# Mutating a minibinder against a Sutterella Spx/MgsR family regulator

The target was an Spx/MgsR family transcriptional regulator from Sutterella.

Target sequence: MIDIYGIPNCGSVKKALQWARENGVDFVFHNFKTEAPSVELIDKWMDEIGAARLLNRSSQTWKSLDPSVRTAAAENPAAIKQLLATSPLLIKRPVIVWTDGQATCGVDEPEWNRRMETDK

Starting binder: GMSREEKLKKVEEEIPDLLLAMKIMVAFLNNDFKRKASKASGEEEIERLRKEKEEAMGKDMKRAMKELKGYLEERRRLQQ

Backbone model:
């Protein structure tokens, strides 16, 4: 059984939920809107995934921010941790915690398929 | 665990980290609204987007202010 984190109306999260159903993968869904992840969980994800990937930097909204703001974030991973804990909508979705405890973020169906094969 | 001095140093480091996070959060939410509003088809959509931004910012700021209050209270306690 895997854990899928995100926001239910998000297109990338919907892809993960559909993928899990189509492949018969048991999951628990965790809705960021009803409960923000703990600082400890965000630390774990930052260690495993990297702050650069866990923070949703791929959006045009992030890319259009003042370069000084983006630089300040890059130079201060402790502030990124606080940011993601207070504003979980900035977390790159979905986050999936696999049966071995490792986490991935974002849509990557080839990677999901590979990990499903090792969960057998 | 940690000594009183170690706890105080940690709290004093966490406060500016949280303040920077709040600044980044506000910048992101304002810019997200501006980008979406520039593509909006009319005033009703702009107002909906504004309300969504205000709700998200209010929720995120309430969470951040609760954490900040906790850090400030702990710092005061440790300084006695």
């Amino acid at each position: 059984m895997i854990d899928i984190y995100g926001i239910p109306n998000c297109g990338s999260v919907k892809k993960a939920l559909q993928w899990a159903r189509e492949n018969g993968v048991d999951f628990v869904f965790h809705n960021f809107k009803t409960e923000a992840p703990s600082v400890e969980l965000i630390d774990k994800w930052m260690d495993e995934i990297g702050a650069a990937r866990l923070l949703n930097r791929s959006s045009q909204t992030w890319k259009s921010l003042d370069p000084s703001v983006r630089t300040a974030a890059a130079e201060n991973p402790a502030a990124i941790k606080q940011l993601l804990a207070t504003s979980p909508l900035l977390i790159k979705r979905p986050v999936i915690v696999w049966t071995d405890g490792q986490a991935t973020c974002g849509v990557d169906e080839p990677e999901w398929n590979r990990r499903m094969e090792t969960d057998k | 665990g940690m000594s009183r001095e170690e706890k105080l140093k940690k709290v004093e480091e966490e406060i500016p980290d949280l303040l920077l996070a709040m600044k980044i959060m506000v910048a992101f939410l304002n810019n997200d609204f501006k980008r979406k509003a520039s593509k909006a088809s009319g005033e009703e959509e702009i107002e909906r987007l504004r309300k969504e931004k205000e709700e998200a910012m209010g929720k995120d700021m309430k969470r951040a202010m609760k954490e900040l209050k906790g850090y400030l209270e702990e710092r005061r306690r440790l300084q006695q």

All structures and binding outcomes described here were computed, not measured.

## Round 1: R63W

Binder Arg63, on the second helix, lay against target Ala36 and Thr86 and hydrogen-bonded to the Thr86 backbone. Replacing it with tryptophan was predicted to be harmful, so the starting design remained the running best. The variant could not be placed reliably on the target. A rigid ring may be a poor substitute for arginine's flexible reach to that backbone.

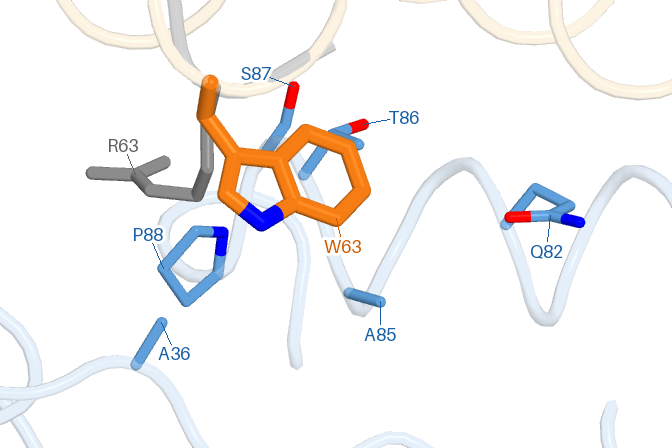
R63W overlaid on the earlier design's pose near target Ala36, Thr86 and Pro88, with the old side chain gray, the new one orange and target residues blue. Throughout, dashed lines are the polar contacts of just the one model drawn; the text counts only contacts that most of the models share.

## Round 2: F28Y

On the first helix, binder Phe28 nestled against target Thr61, Trp62 and Leu90. Tyrosine here brought a large predicted gain and was carried forward. It touched the same residues, so the contacts alone did not explain the gain. Its hydroxyl may suit the polar edge of this patch, near target Ser59.

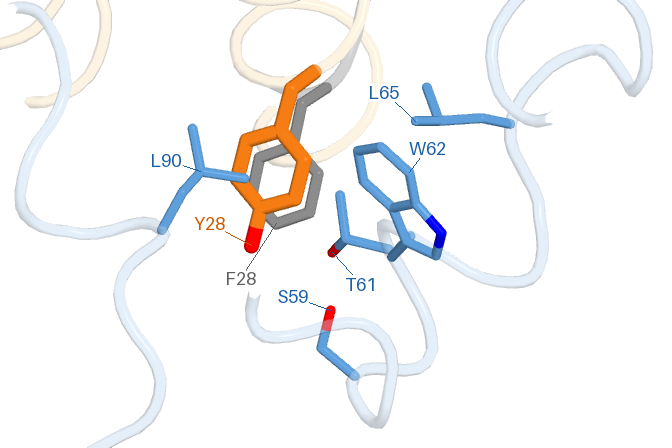
F28Y with target Ser59, Thr61, Trp62, Leu65 and Leu90.

## Round 3: E67I

Binder Glu67, on the second helix, had no lasting contact with the target. Mutating it to isoleucine was predicted to be helpful, giving a new running best. Ile67 rested against target Val39 and Ala85, small nonpolar residues that probably suit a hydrocarbon neighbor better than a charged one.

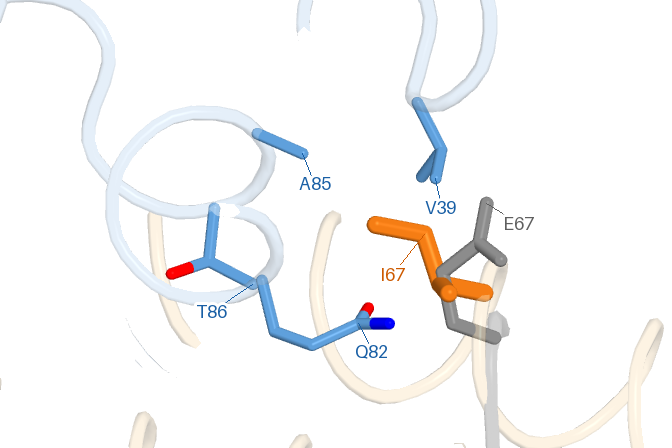
E67I with target Val39, Gln82, Ala85 and Thr86.

## Round 4: R35A + D60E

Binder Arg35, which touched target Gln60 and hydrogen-bonded to Thr61, became alanine. Binder Asp60, which touched target Thr86 and hydrogen-bonded to Ser87, became glutamate. Predicted binding was reduced, and both mutations were dropped.

Ala35 lost touch with the target, while Glu60 kept aspartate's contacts and binder Asn31 added a hydrogen bond to the target's Ser64 backbone. Lost packing at position 35 is a plausible cause, but neither mutation was tested alone.

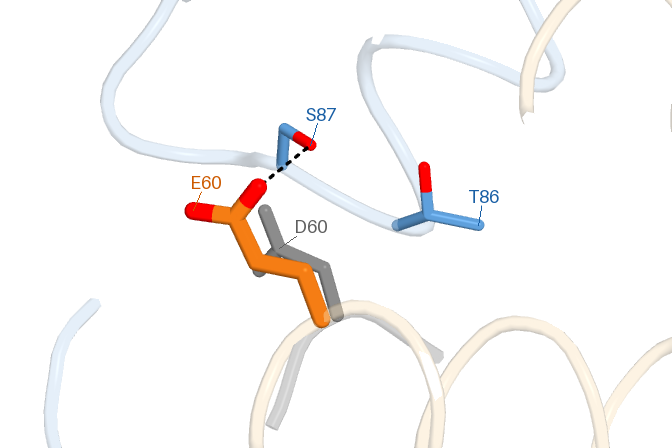
D60E with target Thr86 and Ser87.

## Round 5: N31T

Binder Asn31, on the first helix, hydrogen-bonded to target Ser64 and the Thr61 backbone and touched Leu65. With threonine there, predicted binding was essentially unchanged, and the running best stood. Thr31 touched all three without those bonds, while binder Tyr28 gained a hydrogen bond to target Ser59 and contact with Leu65. The gains and losses may have balanced.

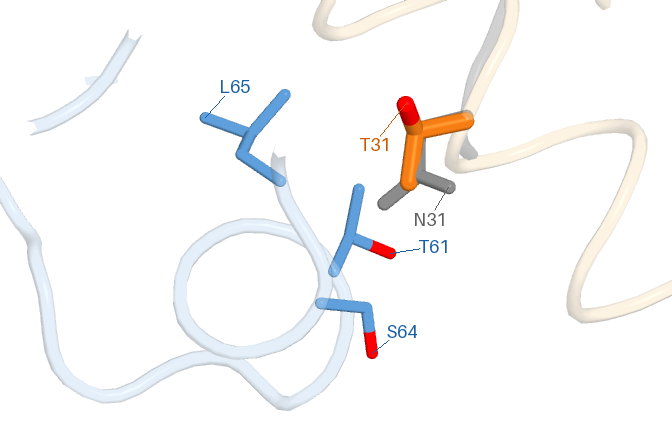
N31T with target Thr61, Ser64 and Leu65.

## Round 6: L20A + Y28F

Binder Leu20, lying against target Asn76 and Ala79, was shortened to alanine, and binder Tyr28, beside target Thr61, Trp62 and Leu90, reverted to phenylalanine. The pair was predicted to be damaging and was set aside.

Ala20 only grazed target Ala79, while Phe28 kept the ring's contacts. Round 2 suggests that removing the hydroxyl contributed, leaving the cost of L20A uncertain.

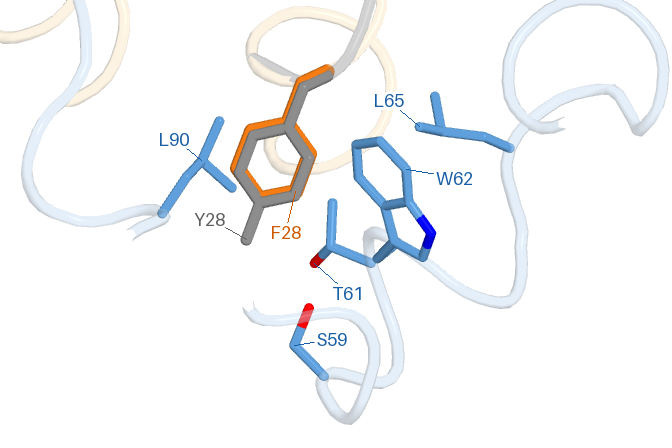
Y28F with target Ser59, Thr61, Trp62, Leu65 and Leu90.

## Round 7: D17A + N31T

Binder Asp17, a first-helix residue touching target Ala78, became alanine. Binder Asn31, beside target Thr61, Ser64 and Leu65, again became threonine. Predicted binding improved, and both mutations entered the running best.

Ala17 still touched Ala78, and Thr31 again traded hydrogen bonds for packing. Binder Glu14 and Tyr28 gained hydrogen bonds to target Gln82 and Ser59, respectively, while binder Arg63 lost contact with target Ala36. Since N31T alone had been neutral, D17A probably made the difference, perhaps because a small, uncharged side chain fits better against Ala78.

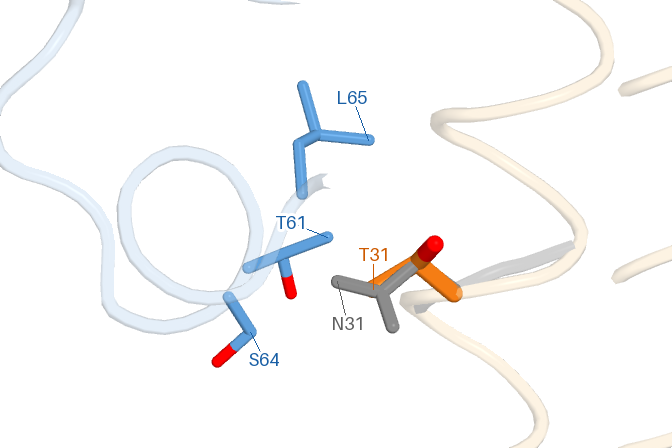
N31T beside target Thr61, Ser64 and Leu65.

## Round 8: I46V

Binder Ile46, on the second helix, made no regular contact with the target. Trimming it to valine was predicted to be harmless but offered no advantage, so it was not kept. Val46 also sat away from the interface, where one methyl group presumably mattered little.

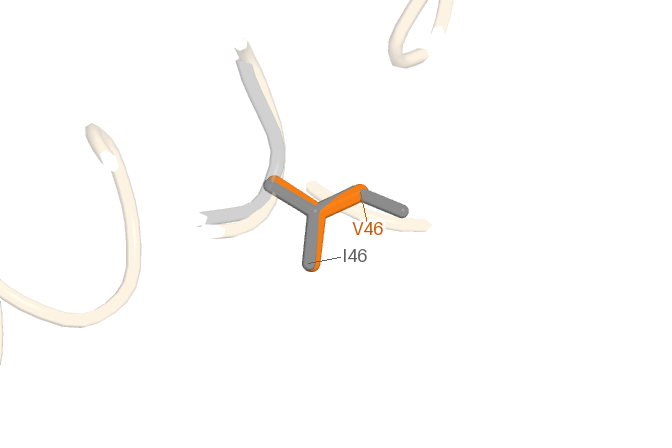
I46V, with no target residue close enough to draw.

## Round 9: L18D

Binder Leu18, which leaned on target Gln82 from the first helix, became aspartate. The result was a predicted loss, and leucine stayed. Asp18 still touched Gln82, and binder Met25 picked up contact with target Thr86. The likely problem was chemical, since partly burying a carboxylate strips away water that it holds tightly.

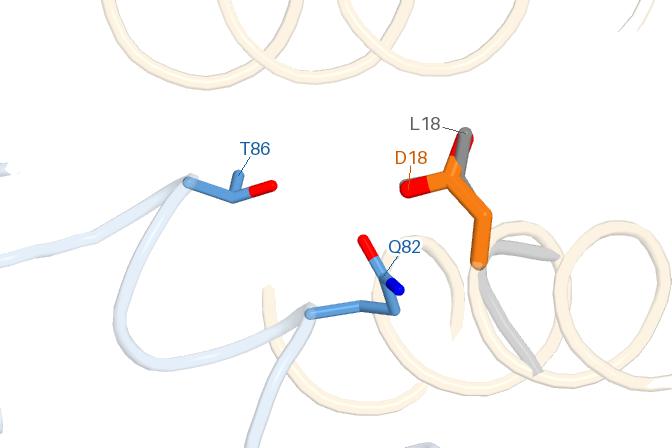
L18D with target Gln82 and Thr86.

## Round 10: A17I

Binder Ala17 touched target Ala78. Enlarging it to isoleucine was predicted to be harmful, so alanine was retained. Ile17 reached target Ala79 as well, but binder Glu14 lost a salt bridge to target Lys81, and binder Tyr71 lost its packing against target Gln82. The branched side chain may have nudged the surrounding interface out of position.

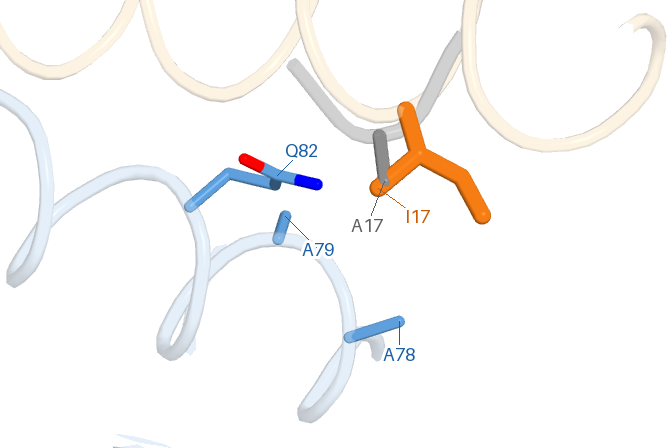
A17I with target Ala78, Ala79 and Gln82.

## Round 11: K53F

Binder Lys53, on the second helix, had no consistent partner on the target. Swapping in phenylalanine left predicted binding about the same, and the mutation was not adopted. The ring found no partner either, apparently lying too far from the target.

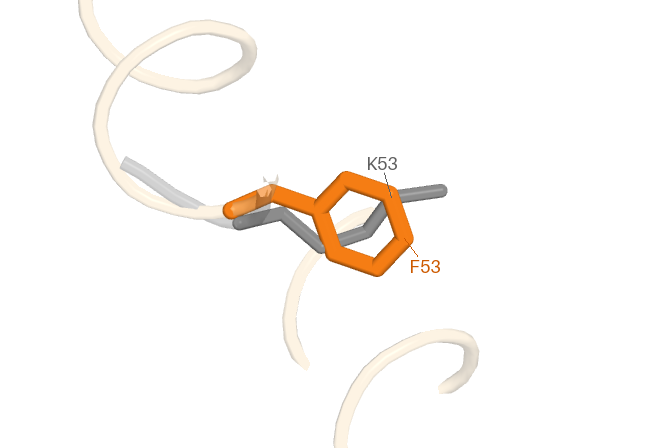
K53F, with no target residue near enough to show.

## Round 12: D32E

Binder Asp32, on the first helix, touched and hydrogen-bonded to target Thr61. Glutamate was predicted to be tolerated, without displacing the running best. Glu32 kept the contact but lost the bond, and binder Arg63 regained contact with target Ala36. That particular hydrogen bond seemed dispensable.

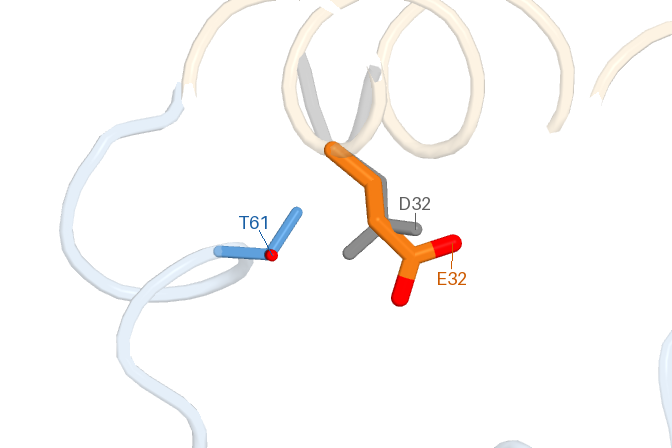
D32E with target Thr61.

## Round 13: A21G

Binder Ala21, on the first helix, was tucked against target Gln82 and Leu83. With glycine in its place, predicted binding was roughly unchanged, and alanine stayed. Gly21 only brushed target Ala79 and Leu83, suggesting that the methyl group's packing had contributed little.

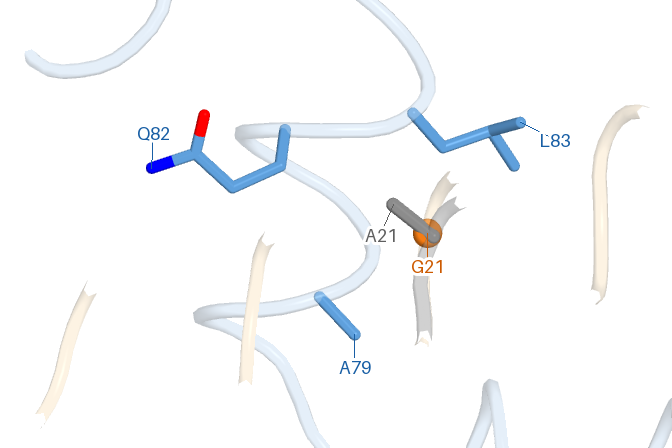
A21G with target Ala79, Gln82 and Leu83.

## Round 14: A21L

The same binder alanine, facing target Gln82 and Leu83, next became leucine. This was predicted to be severely damaging and was discarded. No dependable bound arrangement emerged, so there were no new contacts to read. Given the tolerance for glycine, the helix probably passes too close to the target here to fit leucine.

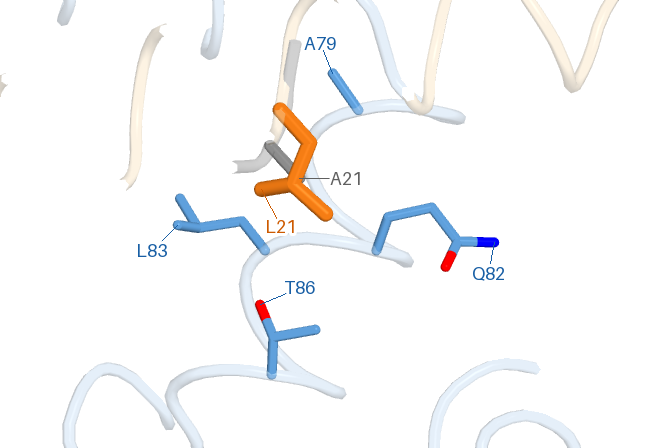
A21L with target Ala79, Gln82, Leu83 and Thr86.

## Round 15: L20N + A27Y

Binder Leu20, against target Asn76 and Ala79, became asparagine, and binder Ala27, against target Val69, became tyrosine. Together they reduced predicted binding, and neither was kept.

Asn20 made only faint contact with leucine's partners. Tyr27 reached target Leu65, Asp66 and Val69 and hydrogen-bonded to the Asp66 backbone, but binder Ile24 lost contact with target Trp62. Weaker packing at position 20, crowding by the new ring, or both could be responsible.

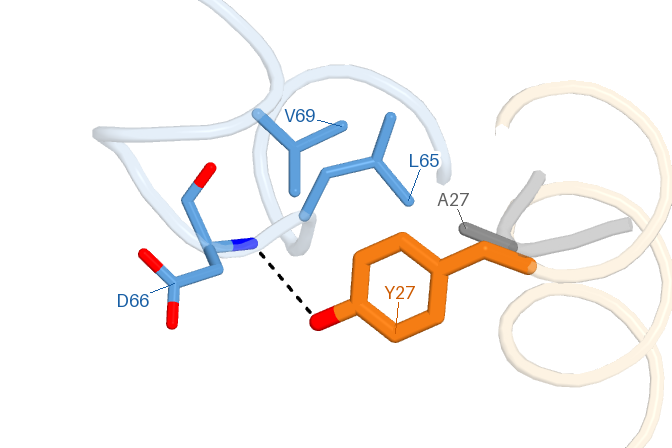
A27Y with target Leu65, Asp66 and Val69.

## Round 16: R35Y + K62G

Binder Arg35, which touched target Gln60 and hydrogen-bonded to Thr61, became tyrosine. Binder Lys62, with no stable target contact, became glycine. The pair was predicted to be harmless but no better, so the running best stood.

Gly62 remained out of contact. Tyr35 still touched Gln60 without bonding to Thr61, and binder Tyr28 lost its hydrogen bond to target Ser59. Alongside round 4, this hints that packing matters more than hydrogen bonding at position 35. It also cautions against crediting Tyr28's benefit to the Ser59 bond alone.

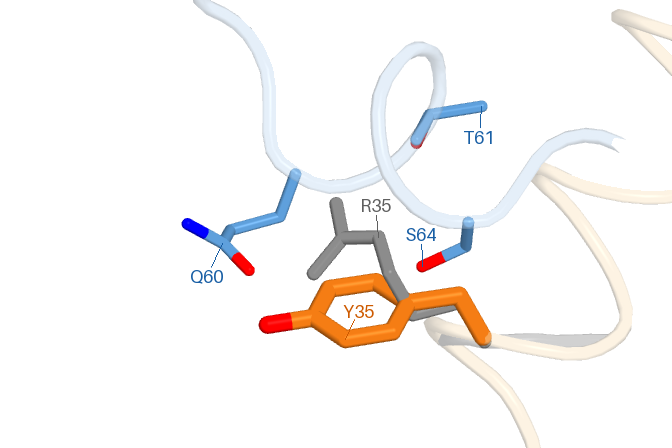
R35Y with target Gln60, Thr61 and Ser64.

## The final design: D17A + F28Y + N31T + E67I

The overall best came from round 7. Its interface was modelled with confidence, and its predicted binding was greatly improved over the start.

Final binder: GMSREEKLKKVEEEIPALLLAMKIMVAYLNTDFKRKASKASGEEEIERLRKEKEEAMGKDMKRAMKILKGYLEERRRLQQ

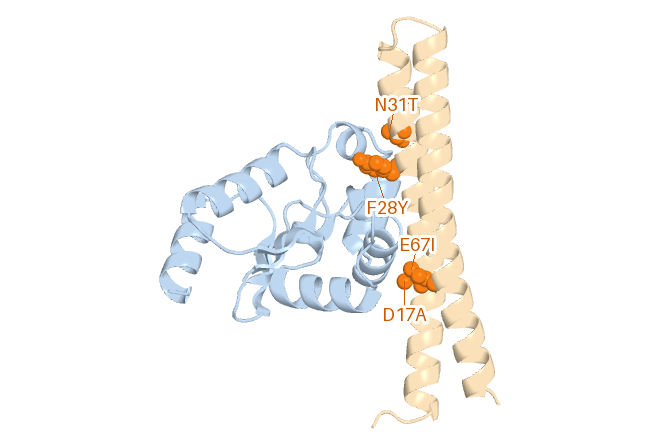
The final complex, with the target pale blue, the binder pale orange and side chains that differ from the start as orange spheres.

## What this target wants from a binder

The predictions favor a first helix that covers the target's patch around Trp62, Leu83 and Leu90 with binder Ile24 and Tyr28. Tyrosine over phenylalanine at position 28 was the largest predicted gain. On the second helix, they favor nonpolar Ile67 against target Val39, and arginine over tryptophan at position 63, beside target Thr86.

Along the target's helix from Ala78 to Leu83, the predictions favor small residues at binder positions 17 and 21, and leucine over aspartate at 18. Binder Leu20, Ala27 and a side chain at 35 long enough to reach target Gln60 also look worth keeping, though that evidence comes from paired mutations. The polar rim appears more forgiving, accepting asparagine or threonine at binder position 31 and either acid at 32.

The changes to avoid, by these predictions, are bulk at binder position 17 and especially 21, aspartate at 18 and tryptophan at 63.